# Fitting a nanobody to Rus Holliday junction resolvase

A protein surface that mixes greasy and charged side chains poses an awkward chemical problem. Covering its hydrophobic groups is favorable, but any charge stripped of water along the way needs a new partner. Our target, Rus Holliday junction resolvase, presents this mixture across its helices and loops.

Target sequence: MISISVPLPAKELSPNARVHWRVKARATKSARENAFAAAIVHGKPMWKAASVLCVFTFKDKRSRDRDNLLSSLKAVFDGLADAGVVANDSALTYKPVEITAPDKANPRVVIYIEETK

Starting nanobody: QVQLQESGGGLVQAGGSLRLSCKASGILFSMIATTWYRQAPGKERELVALILSSGNTYTVDSVKGRFTISRDNVQNTVYLEMNNLKPEDTAVYYCNARKSRGYYDYWGQGTQVTVSS

The two are predicted to dock like this:
């Protein structure tokens, strides 16, 4: 099992965001590289199939659309493939997202990845 | 079409310094993340340092303060400055670059660094 911590996804990465393509492209590249850097220290297992559990910690208790949370992490999952955790993000199976109690000092997403048969 | 060429290795006394270079053709280092790895005899290949397309860098704890990764975008070259070398730094050093999607890894042939006591 591998775990990584990344920042909460930029609002531009929400599937509902209406932003200029350059803004979205910049946010996508940043998120992908951050995930790559966080993952590459764990080696390159090249798992053929893996499950992910994404655990969100926000600054506050506001209600969030859980379907949009996972979609906002597409660049992060691409970064896992870049780092050699899996061959590509199609190897990933997604567990239901979890949301923790708020943490104003350290909002984040912790992603747990483990090989499946 | 993508080629990476490492240079700058050699034999050096403990406490000495070397600068490794990785020159690329067919890809721009300014557009991708680049890593240095090393492999000592009988050991697994291990991460040493990385530089993101943004210019942000990371070095592993065992070489922190002694090794510095940098990039020259005009020369399309990534460097590893190695100072205060120790015998345990003896290894073949590899430059690695990844064009988007994790399956398209590019590796140099490696450069030998030997640190005598």
């Amino acid at each position: 099992m591998i775990s990584i911590s990344v920042p909460l996804p930029a609002k531009e990465l929400s599937p509902n965001a209406r932003v200029h393509w350059r803004v979205k492209a910049r946010a996508t590249k940043s998120a992908r590289e951050n995930a790559f850097a966080a993952a590459i220290v764990h080696g390159k297992p090249m798992w053929k199939a893996a499950s992910v559990l994404c655990v969100f910690t926000f600054k506050d208790k506001r209600s969030r659309d859980r379907d949009n949370l996972l979609s906002s992490l597409k660049a992060v999952f691409d970064g896992l493939a870049d780092a050699g955790v899996v061959a590509n993000d199609s190897a990933l199976t997604y567990k239901p997202v979890e949301i923790t109690a708020p943490d104003k000092a350290n909002p984040r997403v912790v992603i747990y990845i483990e090989e499946t048969k | 079409q993508v080629q990476l060429q490492e240079s700058g290795g050699g034999l050096v006394q403990a406490g000495g310094s070397l600068r490794l270079s990785c020159k690329a053709s067919g890809i721009l280092f300014s557009m991708i993340a680049t890593t240095w790895y090393r492999q000592a005899p009988g050991k697994e290949r291990e991460l040493v340092a990385l530089i993101l397309s943004s210019g942000n860098t990371y070095t592993v704890d065992s070489v922190k303060g002694r090794f510095t990764i940098s990039r020259d975008n005009v020369q399309n070259t990534v460097y590893l400055e190695m100072n205060n070398l120790k015998p345990e730094d003896t290894a073949v050093y590899y430059c690695n670059a990844r064009k988007s999607r994790g399956y398209y890894d590019y590796w140099g042939q490696g450069t030998q660094v030997t640190v005598s006591s």

Every structure and outcome here is computed by a predictive model, not measured. Residues are numbered sequentially along each chain, without an antibody numbering scheme, and CDR1, CDR2 and CDR3 are the nanobody's binding loops. Each trial mutates the current lead, the best design so far. At first that is the starting nanobody, which has no reliable predicted placement on the target.

## 1. S30G and Y103N

Q: What happens with S30G in CDR1 and Y103N in CDR3?

A: The variant underperforms in silico. The binder loses a small polar side chain and an aromatic ring, but neither design is placed reliably, so contacts cannot explain the decline.

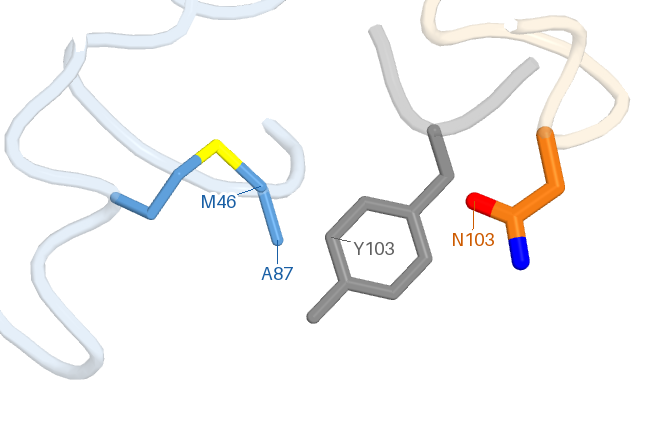
Y103N with target Met46 and Ala87; close-ups show the old side chain in gray, the new in orange and target residues in blue. Here and below, any dashes link polar atoms that lie close in one sampled model; the text goes by what most predictions agree on, which may be fewer bonds.

## 2. S53D and R101N

Q: How does the starting design respond to S53D in CDR2 and R101N in CDR3?

A: The modelled interface deteriorates. Both mutations make the binder's net charge more negative, but with its position still uncertain, no particular repulsion can be blamed.

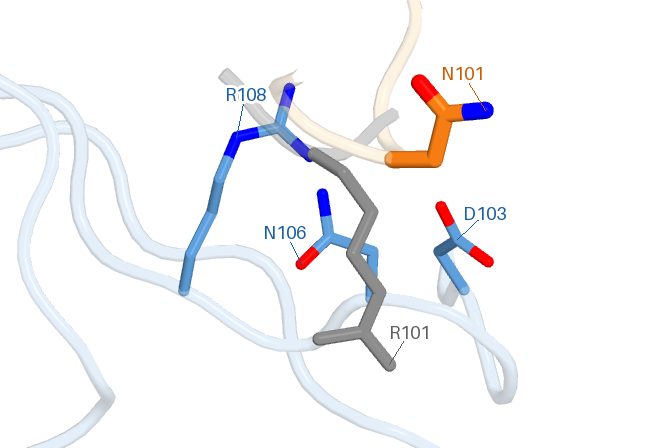
R101N with target Asp103, Asn106 and Arg108, the old binder superimposed on the new pose.

## 3. S53N and G102R

Q: What about S53N in CDR2 with G102R in CDR3?

A: This pair also underperforms in silico. The added amide and positive charge yield no dependable binding geometry to interpret, and the starting design remains the current lead.

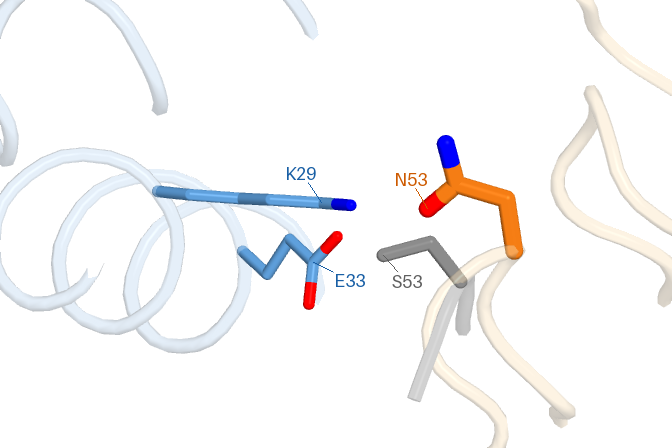
S53N with target Lys29 and Glu33.

## 4. Y58R and Y103M

Q: What comes of replacing two tyrosines, through Y58R in CDR2 and Y103M in CDR3?

A: The modelled interface improves, and both mutations enter the current lead. The binder now takes a defined position, with its Arg58 against Ala37 on a target helix, while its Met103 has no consistent partner. Arginine's hydrocarbon stem can cover a small nonpolar residue while leaving its charged tip exposed. That may help, but the two mutations' effects cannot be separated.

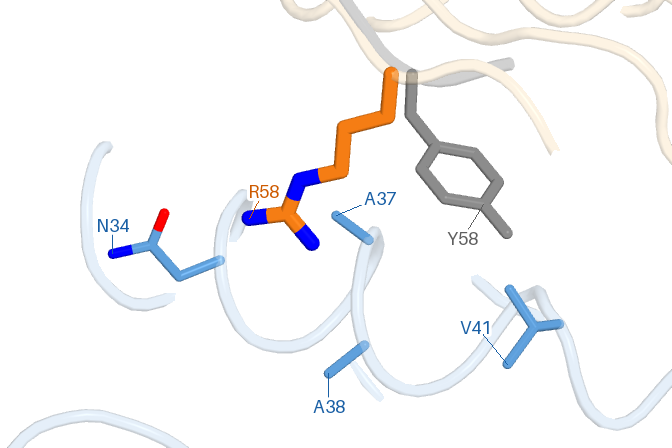
Y58R with target Asn34, Ala37, Ala38 and Val41.

## 5. K99A and M103R

Q: What does moving a positive charge along CDR3, through K99A and M103R, do?

A: The modelled interface holds about level, so the current lead stays. Neither position engages the target consistently, before or after. Elsewhere, binder Leu52 gains contact with target Phe36 as binder Thr35 loses it, and binder Arg98 lets go of target Asp82 and the Ala81 backbone. These shifts bring no evident net benefit.

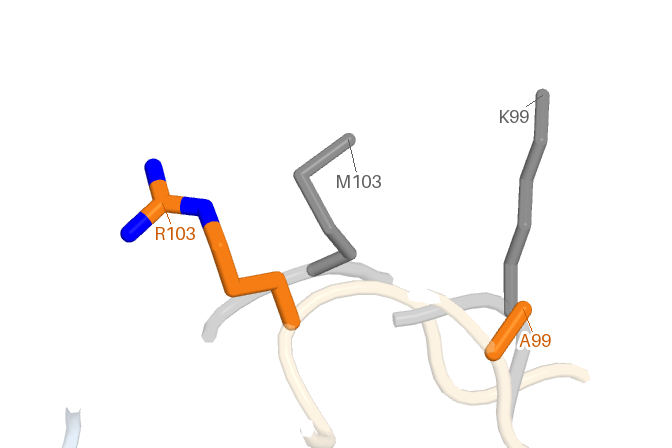
M103R and K99A, the old binder superimposed on the new pose, with no target residue near enough to draw.

## 6. L52Q and G102D

Q: How do L52Q in CDR2 and G102D in CDR3 fare?

A: They underperform in silico and are dropped. In the current lead, binder Leu52 rests against target Glu33, while binder Gly102 has no regular partner. The variant cannot be placed reliably. Polar glutamine may suit the helix less well than leucine, or CDR3 may miss glycine's flexibility.

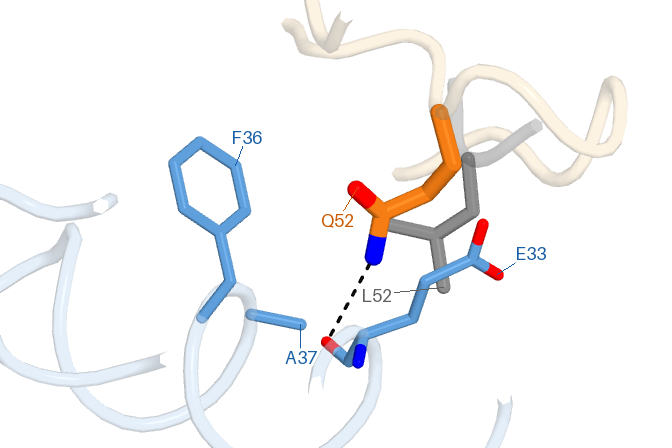
L52Q with target Glu33, Phe36 and Ala37.

## 7. L52N and S100G

Q: What follows from L52N in CDR2 and S100G in CDR3?

A: The modelled interface deteriorates sharply, and the binder loses its defined position. Asparagine is shorter and more polar than the leucine lying against target Glu33. Binder Ser100 only grazes target Arg32 and Asp82, though glycine could loosen its loop. The result fits a preference for leucine at binder position 52 without isolating it.

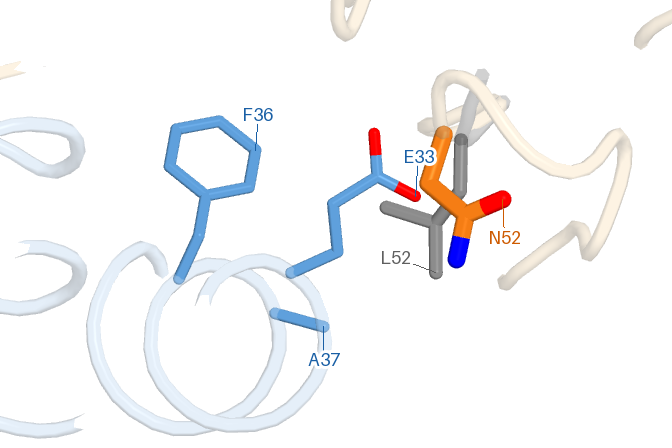
L52N with target Glu33, Phe36 and Ala37, the variant superimposed on the earlier design's pose.

## 8. S53Y and G102F

Q: What is the effect of two new aromatic rings, S53Y in CDR2 and G102F in CDR3?

A: The variant underperforms badly in silico. In the current lead, binder Ser53 hydrogen-bonds to target Glu33 through both backbone and side chain, whereas the variant has no trustworthy placement. Either ring could be too bulky for a position that held a very small residue.

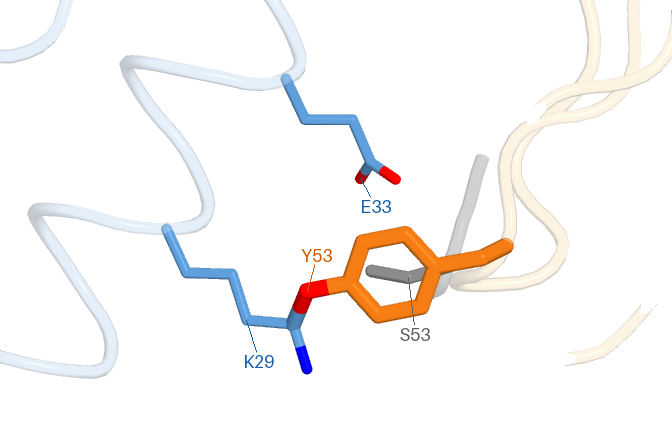
S53Y with target Lys29 and Glu33.

## 9. M31K and S53V

Q: Where do M31K in CDR1 and S53V in CDR2 take the design?

A: It outperforms the current lead in silico and replaces it. Binder Lys31 gives up methionine's faint contact with target Lys29. Binder Val53 lacks serine's hydroxyl but keeps the backbone hydrogen bond to target Glu33, so the side-chain bond appears dispensable.

Elsewhere, binder Leu47 gains contact with target Ile40, and binder Leu50 and Leu52 with target Phe36. Binder Thr35 leaves that ring, and binder Arg98 loses hydrogen bonds to the target backbone at Ala81 and Asp82. The added hydrophobic burial plausibly outweighs these losses, though neither mutation can take sole credit.

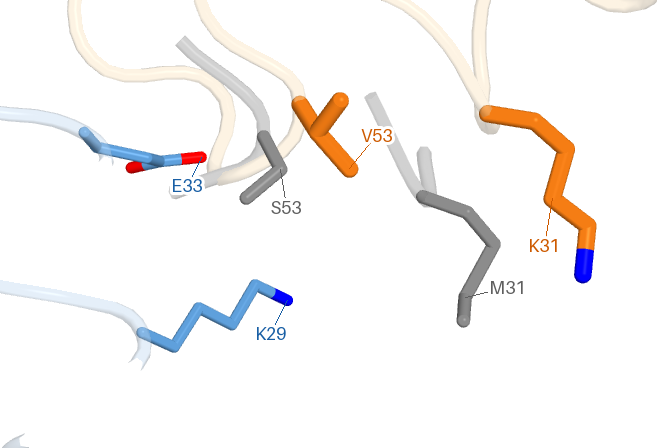
S53V and M31K with target Lys29 and Glu33.

## 10. M103W and D105A

Q: How does CDR3 respond to M103W and D105A?

A: The modelled interface deteriorates greatly. In the current lead, binder Asp105 forms a salt bridge with Lys44 on a target loop, and binder Met103 brushes target Lys44 and Met46. The variant's placement is uncertain. Alanine cannot pair with lysine's charge, a likely cost, although tryptophan's bulk may contribute.

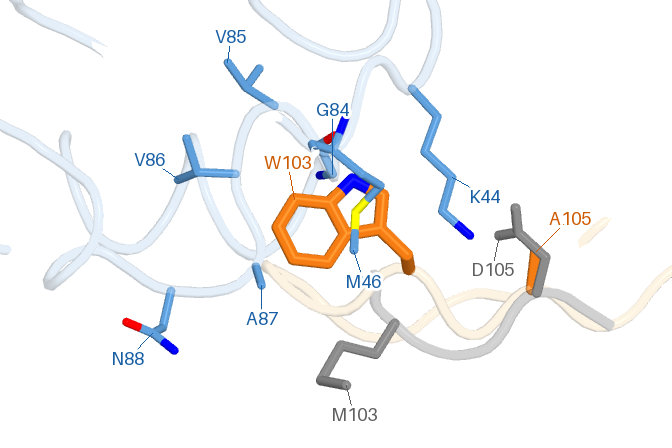
M103W and D105A with target residues including Lys44, Met46 and Ala87, the variant superimposed on the earlier design's pose.

## 11. L52I and V53P

Q: What do the neighboring CDR2 mutations L52I and V53P do?

A: They underperform by a wide margin in silico. Binder Ile52 retains leucine's contacts with target Glu33 and Phe36. Binder Pro53 touches that glutamate too, but proline has no backbone NH to donate, and the hydrogen bond disappears. So do those from binder Ser54's side chain to target Glu33 and from binder Arg58 to target Asn34.

Binder Arg58 and Arg98 gain contacts with target Ala38 and Phe36, respectively, but Arg98 also nears the like charge of target Lys44. The extra packing apparently cannot offset poorer polar pairing.

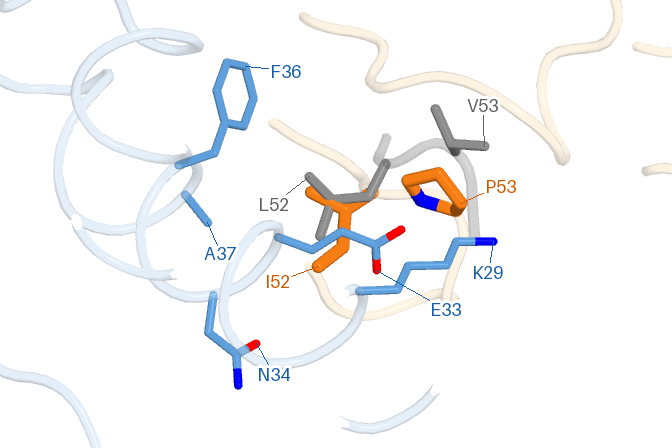
L52I and V53P with target residues including Glu33, Asn34 and Phe36.

## 12. A33Y and R101E

Q: What happens when A33Y in CDR1 accompanies the CDR3 charge reversal R101E?

A: The modelled interface deteriorates markedly. Binder Tyr33 keeps alanine's contact with target Phe36, and both it and binder Arg98 gain hydrogen bonds to target Asp82. However, binder position 101 loses its salt bridge to target Asp78 and its contact with Ala81, and now only skims Ala87. Binder Leu47 and Arg98 also leave target Ile40, and binder Leu50 leaves target Phe36. Nearby acids may repel the glutamate, or the tyrosine may pry the surfaces apart.

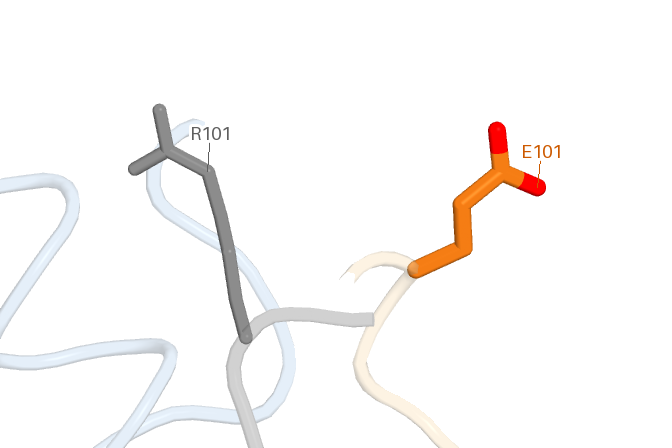
R101E, the old binder superimposed on the new pose, with no target residue within drawing range.

## 13. R98V and R101T

Q: What results from replacing two CDR3 arginines, through R98V and R101T?

A: The variant heavily underperforms in silico. Binder Arg98 lies along target Ile40 and Lys44 and hydrogen-bonds to the Ala83 backbone; valine meets target Phe36 instead. Binder Thr101 exchanges the salt bridge to target Asp78 for a backbone hydrogen bond to Asp82.

Target Lys44 gains a hydrogen bond with binder Asn96 but loses one with Gly102, while binder Leu47 and Arg58 part from target Ile40 and Asn34. The shorter side chains probably lack the reach to preserve the arrangement.

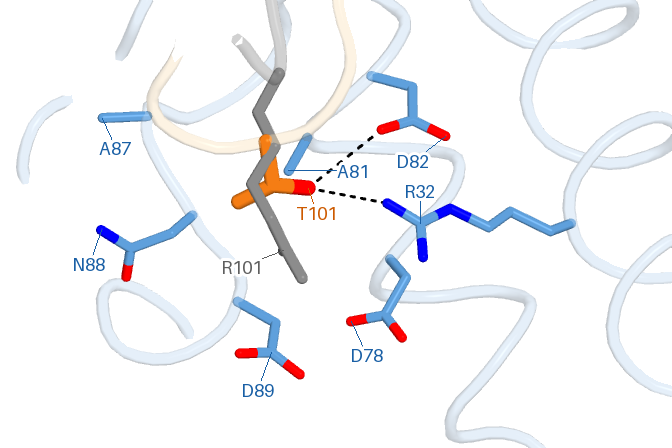
R101T with target residues including Arg32, Asp78, Ala81 and Asp82.

## 14. L52R and S54K

Q: How do two positive charges in CDR2, L52R and S54K, affect the design?

A: The modelled interface deteriorates severely, leaving no reliable placement. In the current lead, binder Leu52 covers target Glu33 and Phe36, and binder Ser54 hydrogen-bonds to that glutamate through backbone and hydroxyl. Long, flexible cations seem a poor substitute for this close fit, even beside an acid.

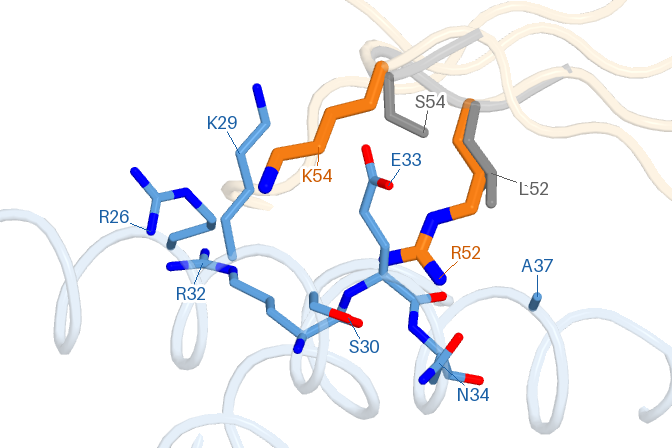
L52R and S54K with target residues including Lys29, Arg32 and Glu33, the variant superimposed on the earlier design's pose.

## 15. S54A and D105F

Q: What about the nonpolar replacements S54A in CDR2 and D105F in CDR3?

A: In silico, they underperform substantially, and the binder's position becomes uncertain. One removes the hydroxyl that bonds to target Glu33, the other the carboxylate that pairs with target Lys44. Either loss could matter, and the second echoes trial 10.

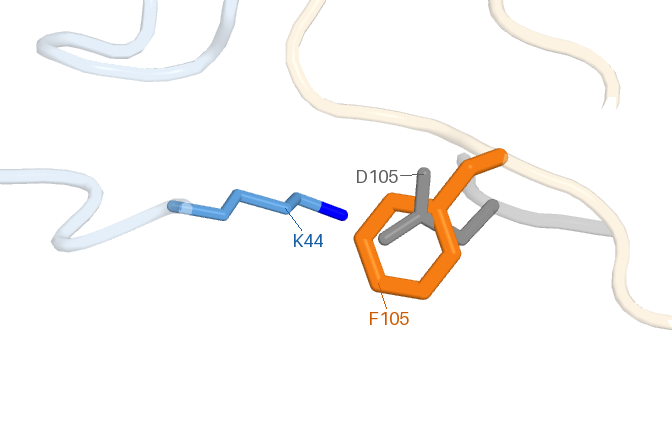
D105F with target Lys44, the variant superimposed on the earlier design's pose.

## 16. M103R and Y104I

Q: What do M103R and Y104I, side by side in CDR3, produce?

A: The modelled interface improves, and both join the current lead. Where methionine made only glancing contacts, binder Arg103 lies against target Met46 and hydrogen-bonds to the Ala87 backbone. Binder Ile104 loses tyrosine's light touch on target Lys44. Also gone are binder Leu50's contact with target Phe36 and binder Arg101's salt bridge to target Asp78.

Arginine's long stem and polar tip plausibly suit these target loops. Yet M103R finds no steady partner in trial 5, alongside K99A on an earlier lead, so any benefit seems to depend on context.

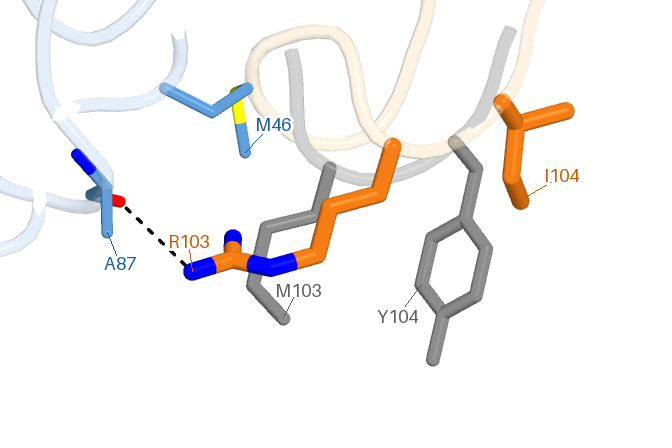
M103R and Y104I with target Met46 and Ala87.

## 17. L52F and N56S

Q: How does CDR2 respond to L52F and N56S?

A: The variant underperforms greatly in silico and is set aside. Binder Phe52 still meets target Glu33 and Phe36 but loses Ala37, and binder Ser56 adds only a faint contact with the glutamate. Binder Ala33 leaves target Phe36, and the backbones of binder Val53 and Ser54 release target Glu33. The larger ring may be displacing CDR2.

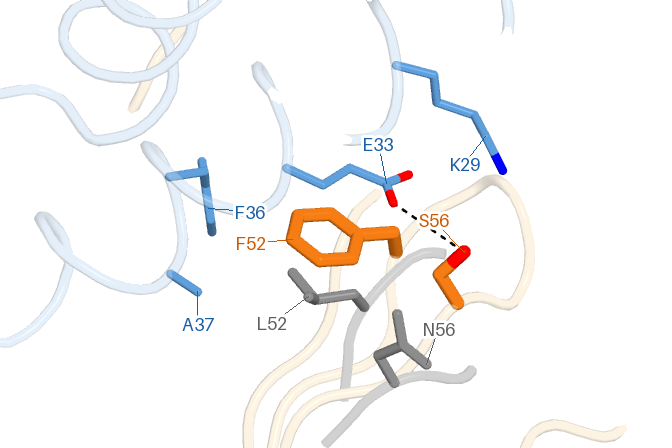
L52F and N56S with target Lys29, Glu33, Phe36 and Ala37.

## The resulting design

The best design is the lead from trial 16, carrying M31K, S53V, Y58R, Y103R (by way of methionine) and Y104I. It far outperforms the start in silico, although confidence in its predicted interface is only moderate.

Final sequence: QVQLQESGGGLVQAGGSLRLSCKASGILFSKIATTWYRQAPGKERELVALILVSGNTRTVDSVKGRFTISRDNVQNTVYLEMNNLKPEDTAVYYCNARKSRGRIDYWGQGTQVTVSS

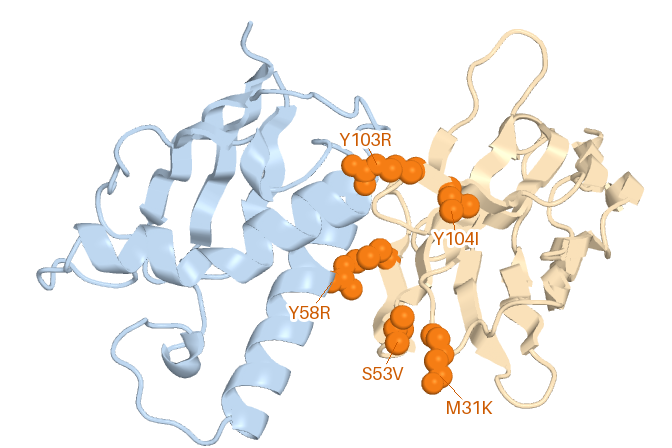
The final complex, with the target pale blue, the binder pale orange and side chains that differ from the start as orange spheres.

## What this target wants

Along the target helix, the predictions favor aliphatic side chains over Phe36, Ala37 and Ile40, supplied by binder Ala33, Leu50, Leu52 and framework Leu47. Hydrogen bonds border this patch: the binder's Val53 backbone and Ser54 backbone and hydroxyl meet target Glu33, while binder Arg58 reaches target Asn34.

In CDR3, they favor long arginines that combine packing with polar reach. Binder Arg98 and Arg103 cover target Ile40 and Met46 and bond to the target backbone, while binder Arg101 rests on target Ala81 and Asp82. Target Lys44 pairs with an acid, binder Asp105, and with the backbone of binder Gly102.

The predictions disfavor variants that replace binder Leu52, put proline at 53, remove the hydroxyl at 54 or the acid at 105, enlarge Ala33 or Gly102, or swap Arg98 and Arg101 for shorter residues. Because every trial pairs two mutations, these single-position preferences remain inferences.